# Redesigning a β-strand minibinder against a Bacillota ASCH domain

The target is an ASCH domain-containing protein from Bacillota, possibly one domain of a longer chain. The site is mostly the exposed face of several strands. A hydrophobic stretch (M1, L38, W40, V57, V113) runs through it, with basic residues (R25, K29, K32, R50, K52) on one side and acidic ones (E35, D37, D59, E115) scattered around.

Target sequence: MKALNFYSTVYQANLLAAEKRCTIRLGDKRDKYREGDLVWVTYGNRFEPRQKLFTAVIDRVVVKQLGELTAEELQAEDANLKHPEELARFLERIYNRPVTADETVSAIFFSRVLE

The starting binder is a 72-residue minibinder. Its strands cover the hydrophobic stretch, a short helix sits near W40 and K52, and an acidic C-terminal tail lies among the basic residues.

Starting binder sequence: MKVLKSTFQRLNPSGNSATVVERVTVEENGKIYVIINVFKYDKKKGELYSTGKTYRFLKSDEENIKDDDDEQ

The predicted pose of the binder on its target:
Amino acid sequence: MKALNFYSTVYQANLLAAEKRCTIRLGDKRDKYREGDLVWVTYGNRFEPRQKLFTAVIDRVVVKQLGELTAEELQAEDANLKHPEELARFLERIYNRPVTADETVSAIFFSRVLE
Amino acid sequence: MKVLKSTFQRLNPSGNSATVVERVTVEENGKIYVIINVFKYDKKKGELYSTGKTYRFLKSDEENIKDDDDEQ
Repeated sequence: MKALNFYSTVYQANLLAAEKRCTIRLGDKRDKYREGDLVWVTYGNRFEPRQKLFTAVIDRVVVKQLGELTAEELQAEDANLKHPEELARFLERIYNRPVTADETVSAIFFSRVLE
Repeated sequence: MKVLKSTFQRLNPSGNSATVVERVTVEENGKIYVIINVFKYDKKKGELYSTGKTYRFLKSDEENIKDDDDEQ
């Protein structure tokens, strides 16, 4: 079973509260995450053991350029996002490299499975 | 094999179908396993069918999850 891992403690709270229902990743992730797949949603720093928060089902994967993201897609990732440029700056901090509106991104929508 | 827990959950994303997940926790030969089956529910026909997606793993595997390159 594959994982969706998150670094930020802000995401842990939002994920547990069901406020975060989408993650937007750089690249085309359609081969890794497919509708109906189960994943472990996890929290942890790189090179450390990962804590499972919950199991989830992938609802859909939308692949497009970052600049083409809609307000609905952005707000599913983070309710405070309004424009793709804000997401680009956020992703630059996570990936430690430049991120432009022409970048291919995957919006991965998921639902929590009861355990 | 002894069933310890069984859950059956319907997830209702928009559209004409829903995802249905069956999660079963079993004990076999002194070990605890999780079995998950994924189905689609056709809302129009009222029918449930298998997606062929089935997962079986040791419950302890959920405590020692390995690295994945897709991180945020």

The structures and the binding outcomes below are all computed, and no experiment stands behind them. Each mutant was compared with the parent, meaning the best design up to that point, and replaced it only if predicted to be better.

## K5M/Y55R/E62Q/D70E

In the parent, the side chain of K5 (strand 1) hydrogen-bonded to the backbone of target E115. Y55 (strand 5) packed on M1 and L38 and bonded to the L38 backbone. E62, in the helix, packed on W40 and K52, with a hydrogen bond to the first and a salt bridge to the second. D70, in the tail, paired with K29 and K32.

K5M/Y55R/E62Q/D70E vs. the parent (predicted binding): a large advantage to the parent. The model gave no dependable pose, so the new contacts can't be read. One likely contributor is Y55R, which put a charge against the hydrophobic M1 and L38.

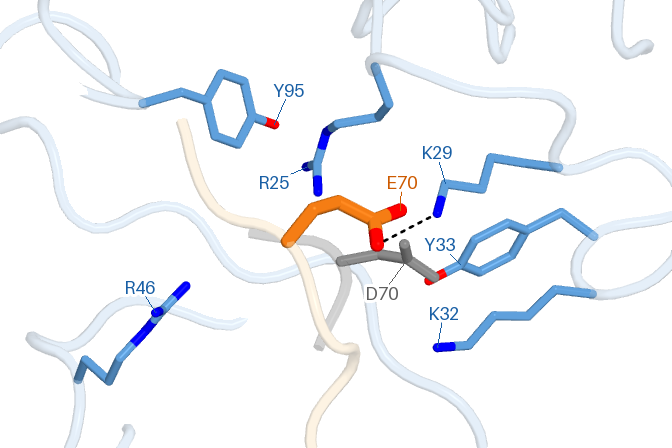
D70E in the binder's tail, old side chain gray and new one orange, near target residues K29, K32 and R25 in blue. These views use one predicted model apiece and draw its polar contacts as dashes; the description keeps to bonds found in a majority of the models.

## D61E/E62D

These neighboring helix mutations each kept the negative charge and changed the length by one carbon. D61 only grazed W40. E62 held W40 and K52, though it also sat near the like-charged E115.

The D61E/E62D variant of the binder was predicted to lose affinity. Its placement was too uncertain to show what replaced the old contacts. Perhaps the shorter D62 reached K52 and W40 less well, but the two mutations were not separated.

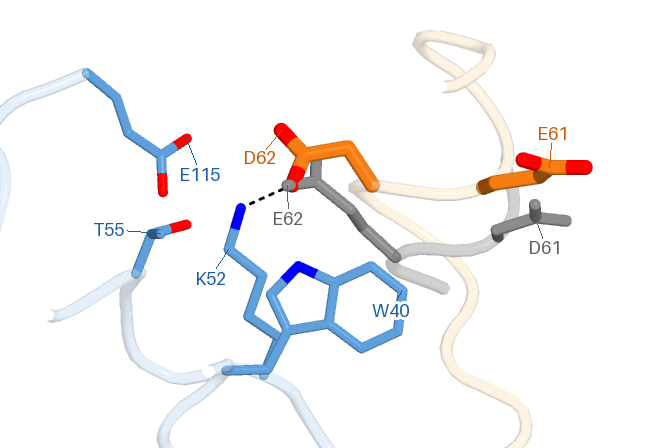
D61E and E62D in the helix, near W40, K52 and E115 of the target.

## E62K/D69E/D70A/E71Q

E62 again changed, this time to a base. The other three mutations fell in the tail. D69 made slight contact with K32, D70 paired with K29 and K32, and E71 paired with R50 while its side chain also bonded to Y7.

Within the binder, the E62K/D69E/D70A/E71Q change was predicted to decrease its affinity for the target, by a wide margin. No trustworthy interface came out of the modelling. The likely trouble is charge: K62 would face the basic K52, and D70 and E71 lost their negative charges together.

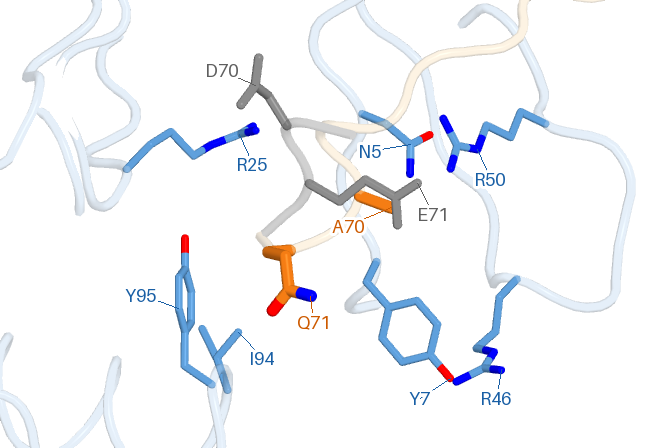
D70A and E71Q in the tail, near Y7, R25, R50 and Y95 of the target.

## F57K/E62Y/D67W/E71D

F57 (strand 5) packed on M1 and W40. E62 held W40 and K52, D67 formed a salt bridge with R50, and E71 touched Y7 and R50, with its backbone bonded to Y95.

Honestly, the F57K/E62Y/D67W/E71D mutant looked like a large step backward in the predictions. Its pose could not be relied on. F57K probably hurt, since it swapped an aromatic ring for a charged chain beside M1 and W40, but the share of each mutation is unknown.

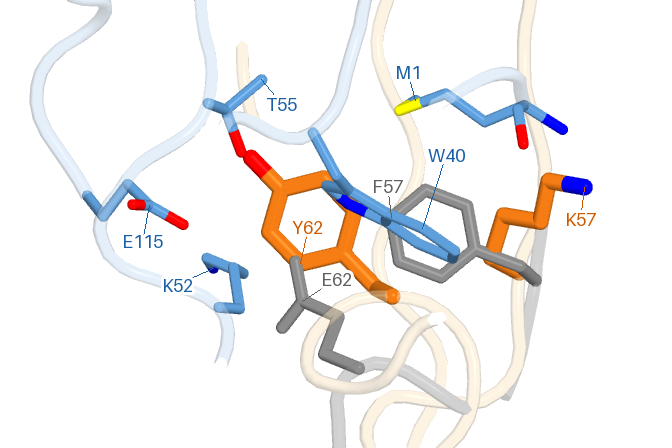
F57K and E62Y, with the mutant laid onto the parent's pose, near M1, W40 and K52 of the target.

## D70F/E71L

Only the tail changed here. D70 had its salt bridges to K29 and K32 and a backbone bond to R25. E71 had its salt bridge to R50, contact with Y7 and a backbone bond to Y95.

D70F/E71L vs. the parent (predicted binding): a large advantage to the parent. The modelled complex was too unsure to yield contacts. The plainest inference is that two hydrophobic side chains replaced two adjacent acids in a basic part of the target.

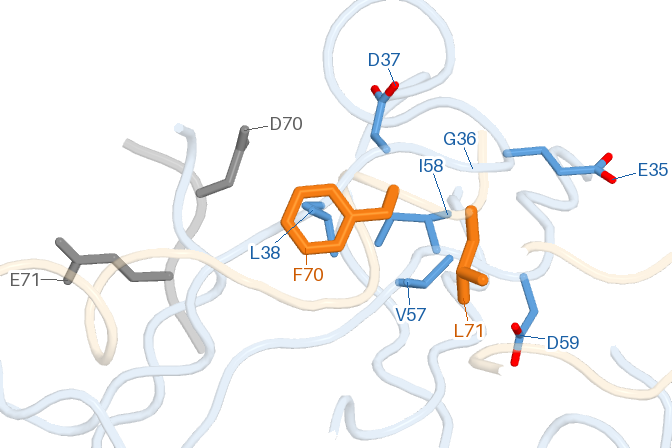
D70F and E71L, with the mutant laid onto the parent's pose, shown with target residues L38, V57 and D59.

## D68E/Q72G

D68 made only slight contact with K32. Q72, the last residue, was busier: its backbone paired with N5 and Y7, and its side chain bonded to T23, E77 and the I24 backbone while packing on Y11, R25 and I94.

The D68E/Q72G variant of the binder was predicted to keep its affinity, so the parent stayed. G72 merely brushed its old neighbors, and E68 moved to a light touch on R46. Elsewhere D67 packed on A3, the D70 backbone bonded to Y7, and E71 formed a salt bridge with K29. These gains may have offset the lost side chain.

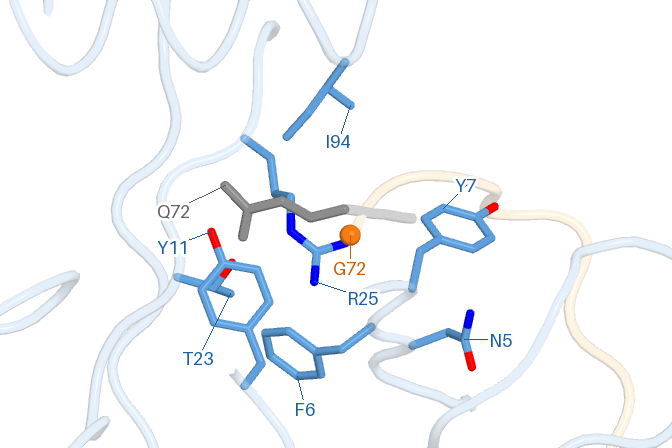
Q72G at the binder's C-terminus, near N5, Y7, R25 and I94 of the target.

## R23K/E62K

R23 (strand 2) packed on E115 and formed a salt bridge with it, despite lying close to K52. E62 was the helix residue paired with K52. R23K kept its charge, and E62K reversed it.

Within the binder, the R23K/E62K change was predicted to decrease its affinity for the target. No firm pose was available to show the new contacts. E62K is the likelier problem, because it set a positive charge where an acid had paired with K52, though R23K was not tested apart from it.

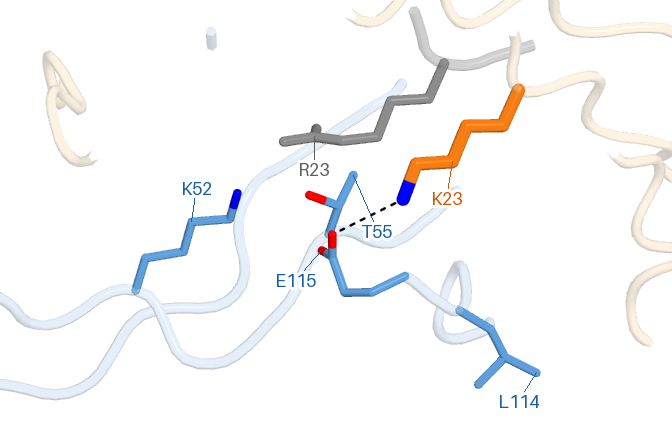
R23K in strand 2, near K52 and E115 of the target.

## P13S/D61N/E62R/Q72D

P13, at the end of strand 1, and D61 had only slight contacts, with D59 and W40 respectively. E62 held W40 and K52, and Q72 had its network around Y11, T23, R25 and E77.

Honestly, the P13S/D61N/E62R/Q72D mutant looked like a step backward in the predictions. The model did not settle on an interface. As with a lysine at 62, an arginine there would put like charges together at K52, which is a plausible reason but not an isolated one.

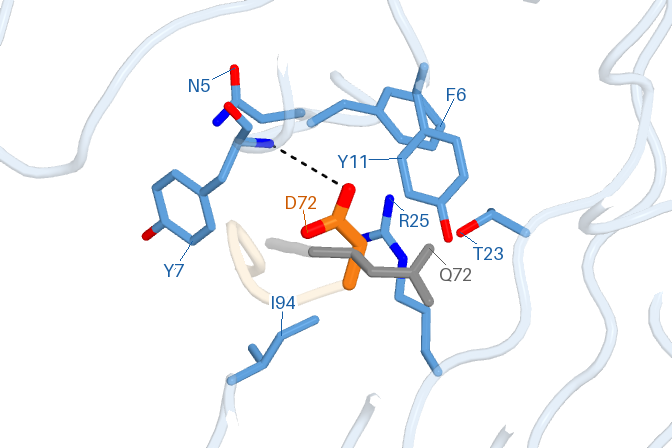
Q72D at the C-terminus, near N5, Y7, T23 and R25 of the target.

## Q9V/R23Y/I65W/Q72W

Q9 (strand 1) used its side chain to bond to the backbones of R112 and L114. R23 paired with E115. I65, in the loop after the helix, packed on W40, T42, R50 and K52, and Q72 had its polar network.

Q9V/R23Y/I65W/Q72W vs. the parent (predicted binding): a tie, and the parent was kept. The binder shifted in its pose. V9 packed only on L114, Y23 still bonded to E115, and W65 packed on M1 and W40. W72 packed on Y7, R25, F90, I94 and Y95. V21 lost V113, and the salt bridges from K40 to E35 and D70 to K32 disappeared. New aromatic packing probably made up for lost polar contacts.

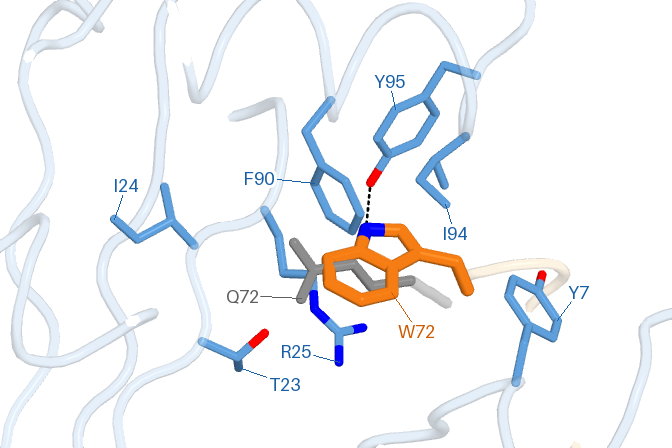
Q72W at the C-terminus, near Y7, R25, F90, I94 and Y95 of the target.

## K5F/I65Y/D69E/E71K

K5 bonded through its side chain to the E115 backbone, and I65 packed on W40, T42, R50 and K52. D69 was at the edge of contact with K32, and E71 paired with R50.

The K5F/I65Y/D69E/E71K variant of the binder was predicted to lose affinity. Where its side chains landed is unclear. K5F may have contributed, since phenylalanine cannot replace lysine's hydrogen bond to E115, but three other mutations came with it.

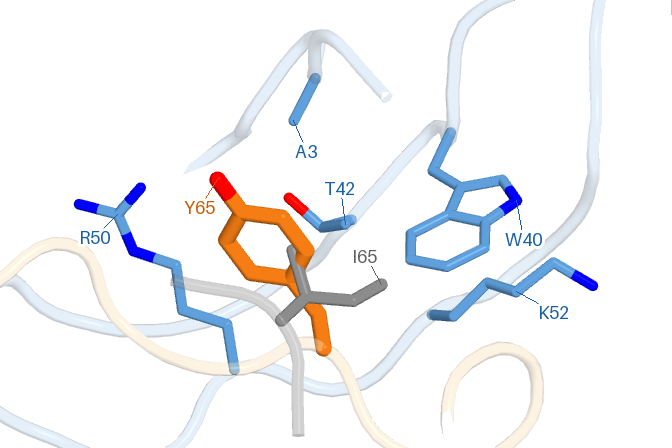
I65Y in the loop after the helix, near W40, T42, R50 and K52 of the target.

## E62M/D67A/D68E/E71G

E62 paired with K52, and both D67 and E71 with R50. D68 lay at the margin, near K32.

Within the binder, the E62M/D67A/D68E/E71G change was predicted to decrease its affinity for the target. There was no reliable model of the new interface. A fair inference is that removing three acids at once left K52 and R50 without their charged partners.

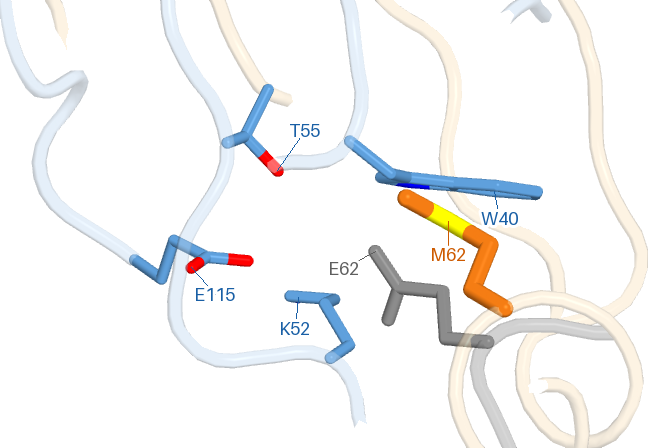
E62M in the helix, with the mutant laid onto the parent's pose, near W40, K52 and E115 of the target.

## Q9E/V38I/D69E/Q72S

Q9 bonded to the R112 and L114 backbones, and V38 (strand 3) packed on L38. D69 had its slight contact with K32, and Q72 its tail-end network.

Honestly, the Q9E/V38I/D69E/Q72S mutant looked like a wash in the predictions, and the parent carried on. E9 kept its bond to the L114 backbone but not the one to R112. I38 lightly touched G36, L38 and V57, E69 behaved like D69, and S72 kept R25 and E77. The substitutions were mostly close in character, which probably explains the small effect.

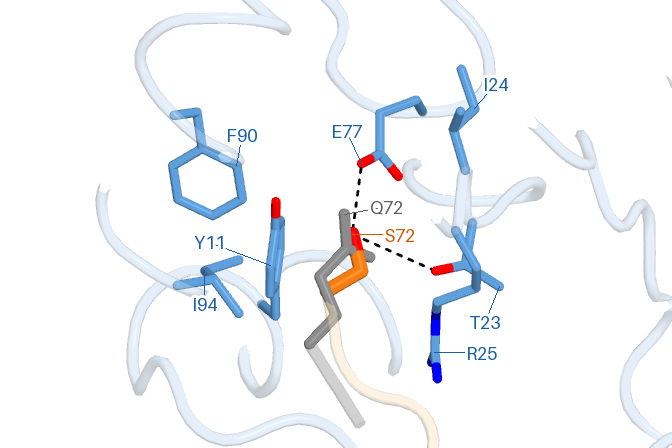
Q72S at the C-terminus, near T23, R25 and E77 of the target.

## K53R/Y55V/D68E/D70L

K53, in the loop before strand 5, formed a salt bridge with D37, and its side chain bonded to the E35 backbone. Y55 packed on M1 and L38 and bonded to the L38 backbone. D68 barely reached K32, while D70 paired with K29 and K32.

K53R/Y55V/D68E/D70L vs. the parent (predicted binding): a tie, so nothing was carried forward. R53 reproduced the contacts of K53, and V55 still packed on M1 and L38. L70 moved onto R46 and R50, E68 lost its contact, and E71 gained a salt bridge with K29. That new salt bridge may have covered part of the charge lost at 70.

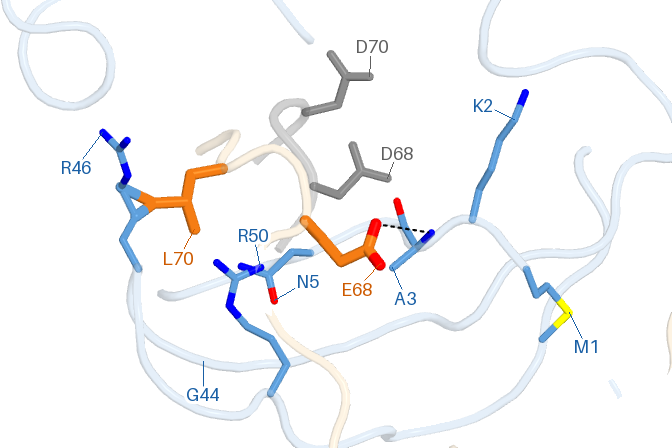
D68E and D70L in the tail, with the old binder laid onto the new pose, near A3, R46 and R50 of the target.

## K5L/F57M/I65R/D70Q

K5 bonded to the E115 backbone, F57 packed on M1 and W40, I65 packed around W40 and R50, and D70 paired with K29 and K32.

The K5L/F57M/I65R/D70Q variant of the binder was predicted to lose much of its affinity. Its contacts could not be assigned with any assurance. I65R is a reasonable suspect, since it brought a positive charge to R50 and K52, but the other three mutations also removed useful chemistry.

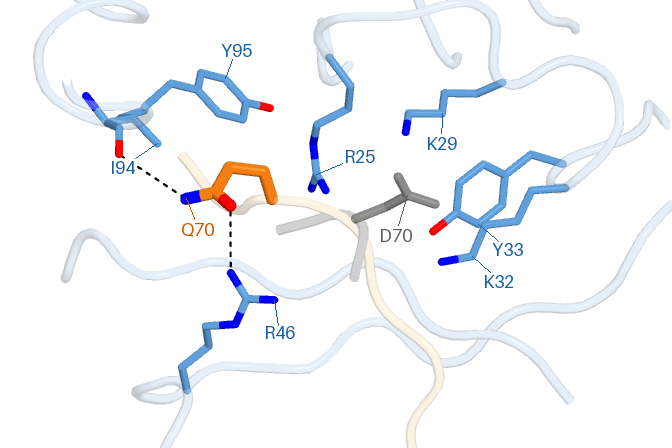
D70Q in the tail, near R25, K29 and K32 of the target.

## Y55W/E71R

Y55 packed on M1 and L38, with its side-chain bond to the L38 backbone. E71 paired with R50, touched Y7 and bonded to Y95 through its backbone.

Within the binder, the Y55W/E71R change was predicted not to alter its affinity for the target. The parent remained. W55 packed on M1, D37 and L38. R71 kept Y7 and the backbone bond to Y95, although it now sat near the like-charged R46, and D70 gained a hydrogen bond to Y33. The contacts that survived the charge reversal probably limited its cost.

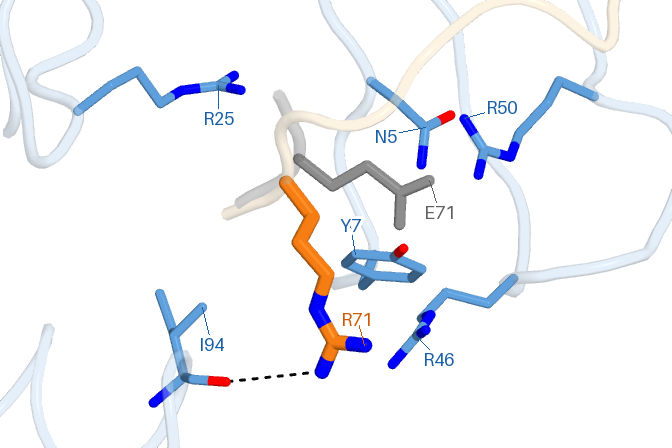
E71R in the tail, near Y7, R25, R46 and R50 of the target.

## Q9M/T19I/E62D/D68Q

Q9 bonded to the R112 and L114 backbones, T19 (strand 2) packed on V57, E62 held W40 and K52, and D68 was marginal.

Honestly, the Q9M/T19I/E62D/D68Q mutant looked like a large step backward in the predictions. The model offered no pose worth interpreting. E62D had also been present in an earlier, smaller loss, so a shorter acid reaching K52 less well is one possible cause. It cannot be separated from the rest.

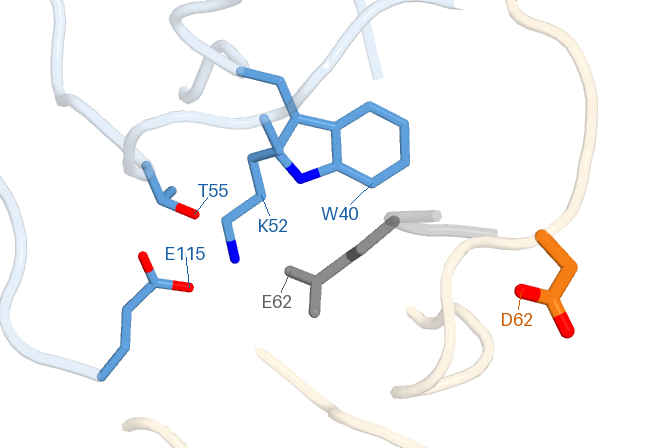
E62D in the helix, with the mutant laid onto the parent's pose, near W40, K52 and E115 of the target.

## K53S/Y55F

K53 had its salt bridge to D37 and its bond to the E35 backbone. Y55 had its packing on M1 and L38 and its bond to the L38 backbone.

K53S/Y55F vs. the parent (predicted binding): a tie, with the parent retained. S53 lost touch with the target, while F55 kept the packing on M1 and L38. T7 gained a side-chain bond to the L114 backbone, and L11 no longer packed on V57. The retained hydrophobic packing at 55 probably helped to hold the prediction steady.

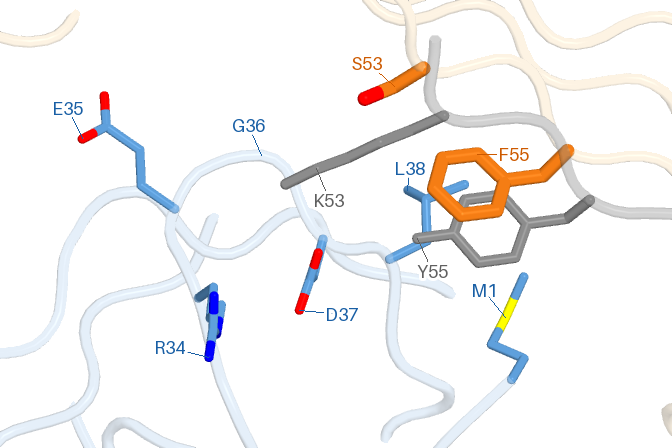
K53S and Y55F, near M1, E35, D37 and L38 of the target.

## N12S/I36F

N12, in strand 1, had no steady contact with the target. I36, in strand 3, packed on L38.

The N12S/I36F variant of the binder was predicted to gain a large amount of affinity, and both mutations were carried forward in the new parent. F36 packed on M1, L38 and T55, and V21 now packed on L38 as well. S12 still made no steady contact. The larger aromatic side chain probably covered more of the hydrophobic surface, though N12S was not tested separately.

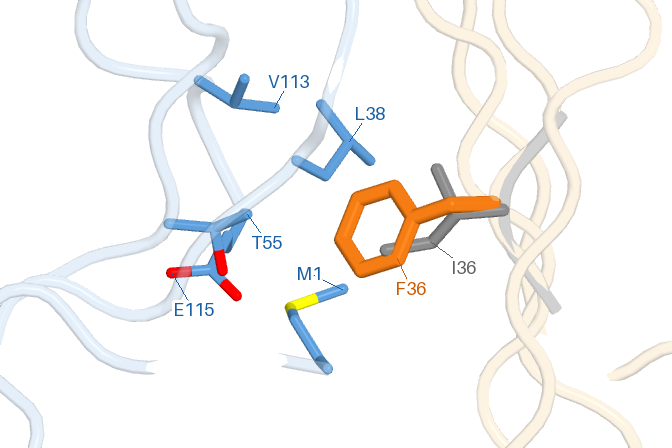
I36F in strand 3, near M1, L38 and T55 of the target.

## R10I/L11V/F57Y/D70Y

These mutations were made on the parent carrying S12 and F36. R10 (strand 1) had no steady contact, and its neighbor L11 packed on V57. F57 packed on M1 and W40, and D70 paired with K29 and K32.

Within the binder, the R10I/L11V/F57Y/D70Y change was predicted to increase its affinity for the target, and all four mutations were kept. V11 packed on V57, S111 and V113. Y57 lost M1 but packed on W40 and hydrogen-bonded to it. Y70 only skimmed R50, and E71 lost Y7 and R50. The gains at 11 and 57 probably outweighed the tail's losses, but no single mutation can take the credit.

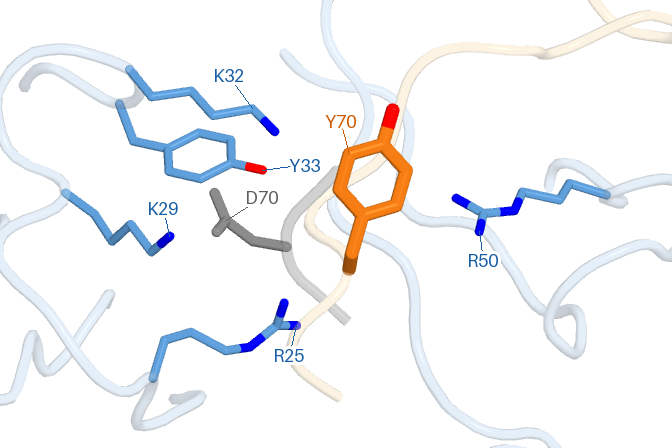
D70Y in the tail, near K29, K32 and R50 of the target.

## The best design

The best design carried N12S, I36F, R10I, L11V, F57Y and D70Y, and was predicted to bind far better than the start. In its model S12 bonded to D59 and S111, D69 paired with R25, and E71 paired with K29.

Best binder sequence: MKVLKSTFQIVSPSGNSATVVERVTVEENGKIYVIFNVFKYDKKKGELYSTGKTYRYLKSDEENIKDDDYEQ

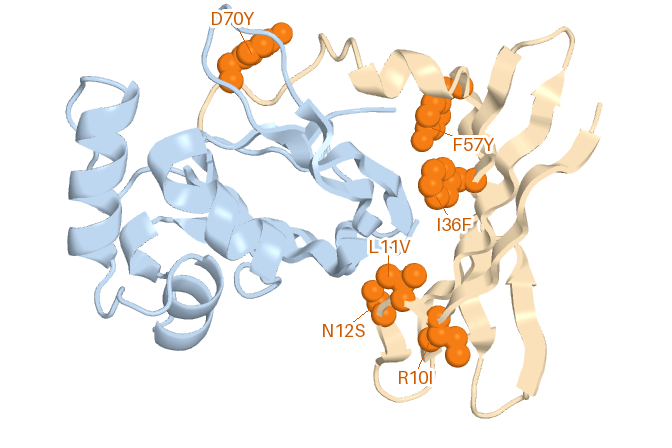
The whole complex, target pale blue and binder pale orange, with the side chains that differ from the start as orange spheres.

## What this target wants from a binder

The predictions favor a hydrophobic center with well-placed charges around it. Position 36 should carry a large aromatic side chain over M1, L38 and T55. Position 55 should also stay hydrophobic: phenylalanine, tryptophan and valine all appeared in ties, while arginine appeared in a large loss. At 57, beside W40, the aromatic residues did well, and lysine and methionine came only with large losses. Valine at 11 suits V57 and V113 in the best design. These mutations all had company, so each lesson is a strong hint, not proof.

At 62, keep glutamate for K52 and W40. Every replacement tried, even aspartate, came with a predicted loss, though never alone. Lysine at 5 deserves similar caution, since methionine, phenylalanine and leucine there all came with losses. At 65, isoleucine or tryptophan is the safer choice near W40, and arginine is best avoided beside R50 and K52.

The tail should stay acidic overall, to suit K29, K32, R25 and R50. Single positions bend: 70 accepted leucine in a tie and tyrosine in a gain, and 71 accepted arginine in a tie. Neutralizing both together went with large losses. Positions 9, 53 and 72 offer more freedom, as each changed in ties, and a lost polar contact there was often tolerated.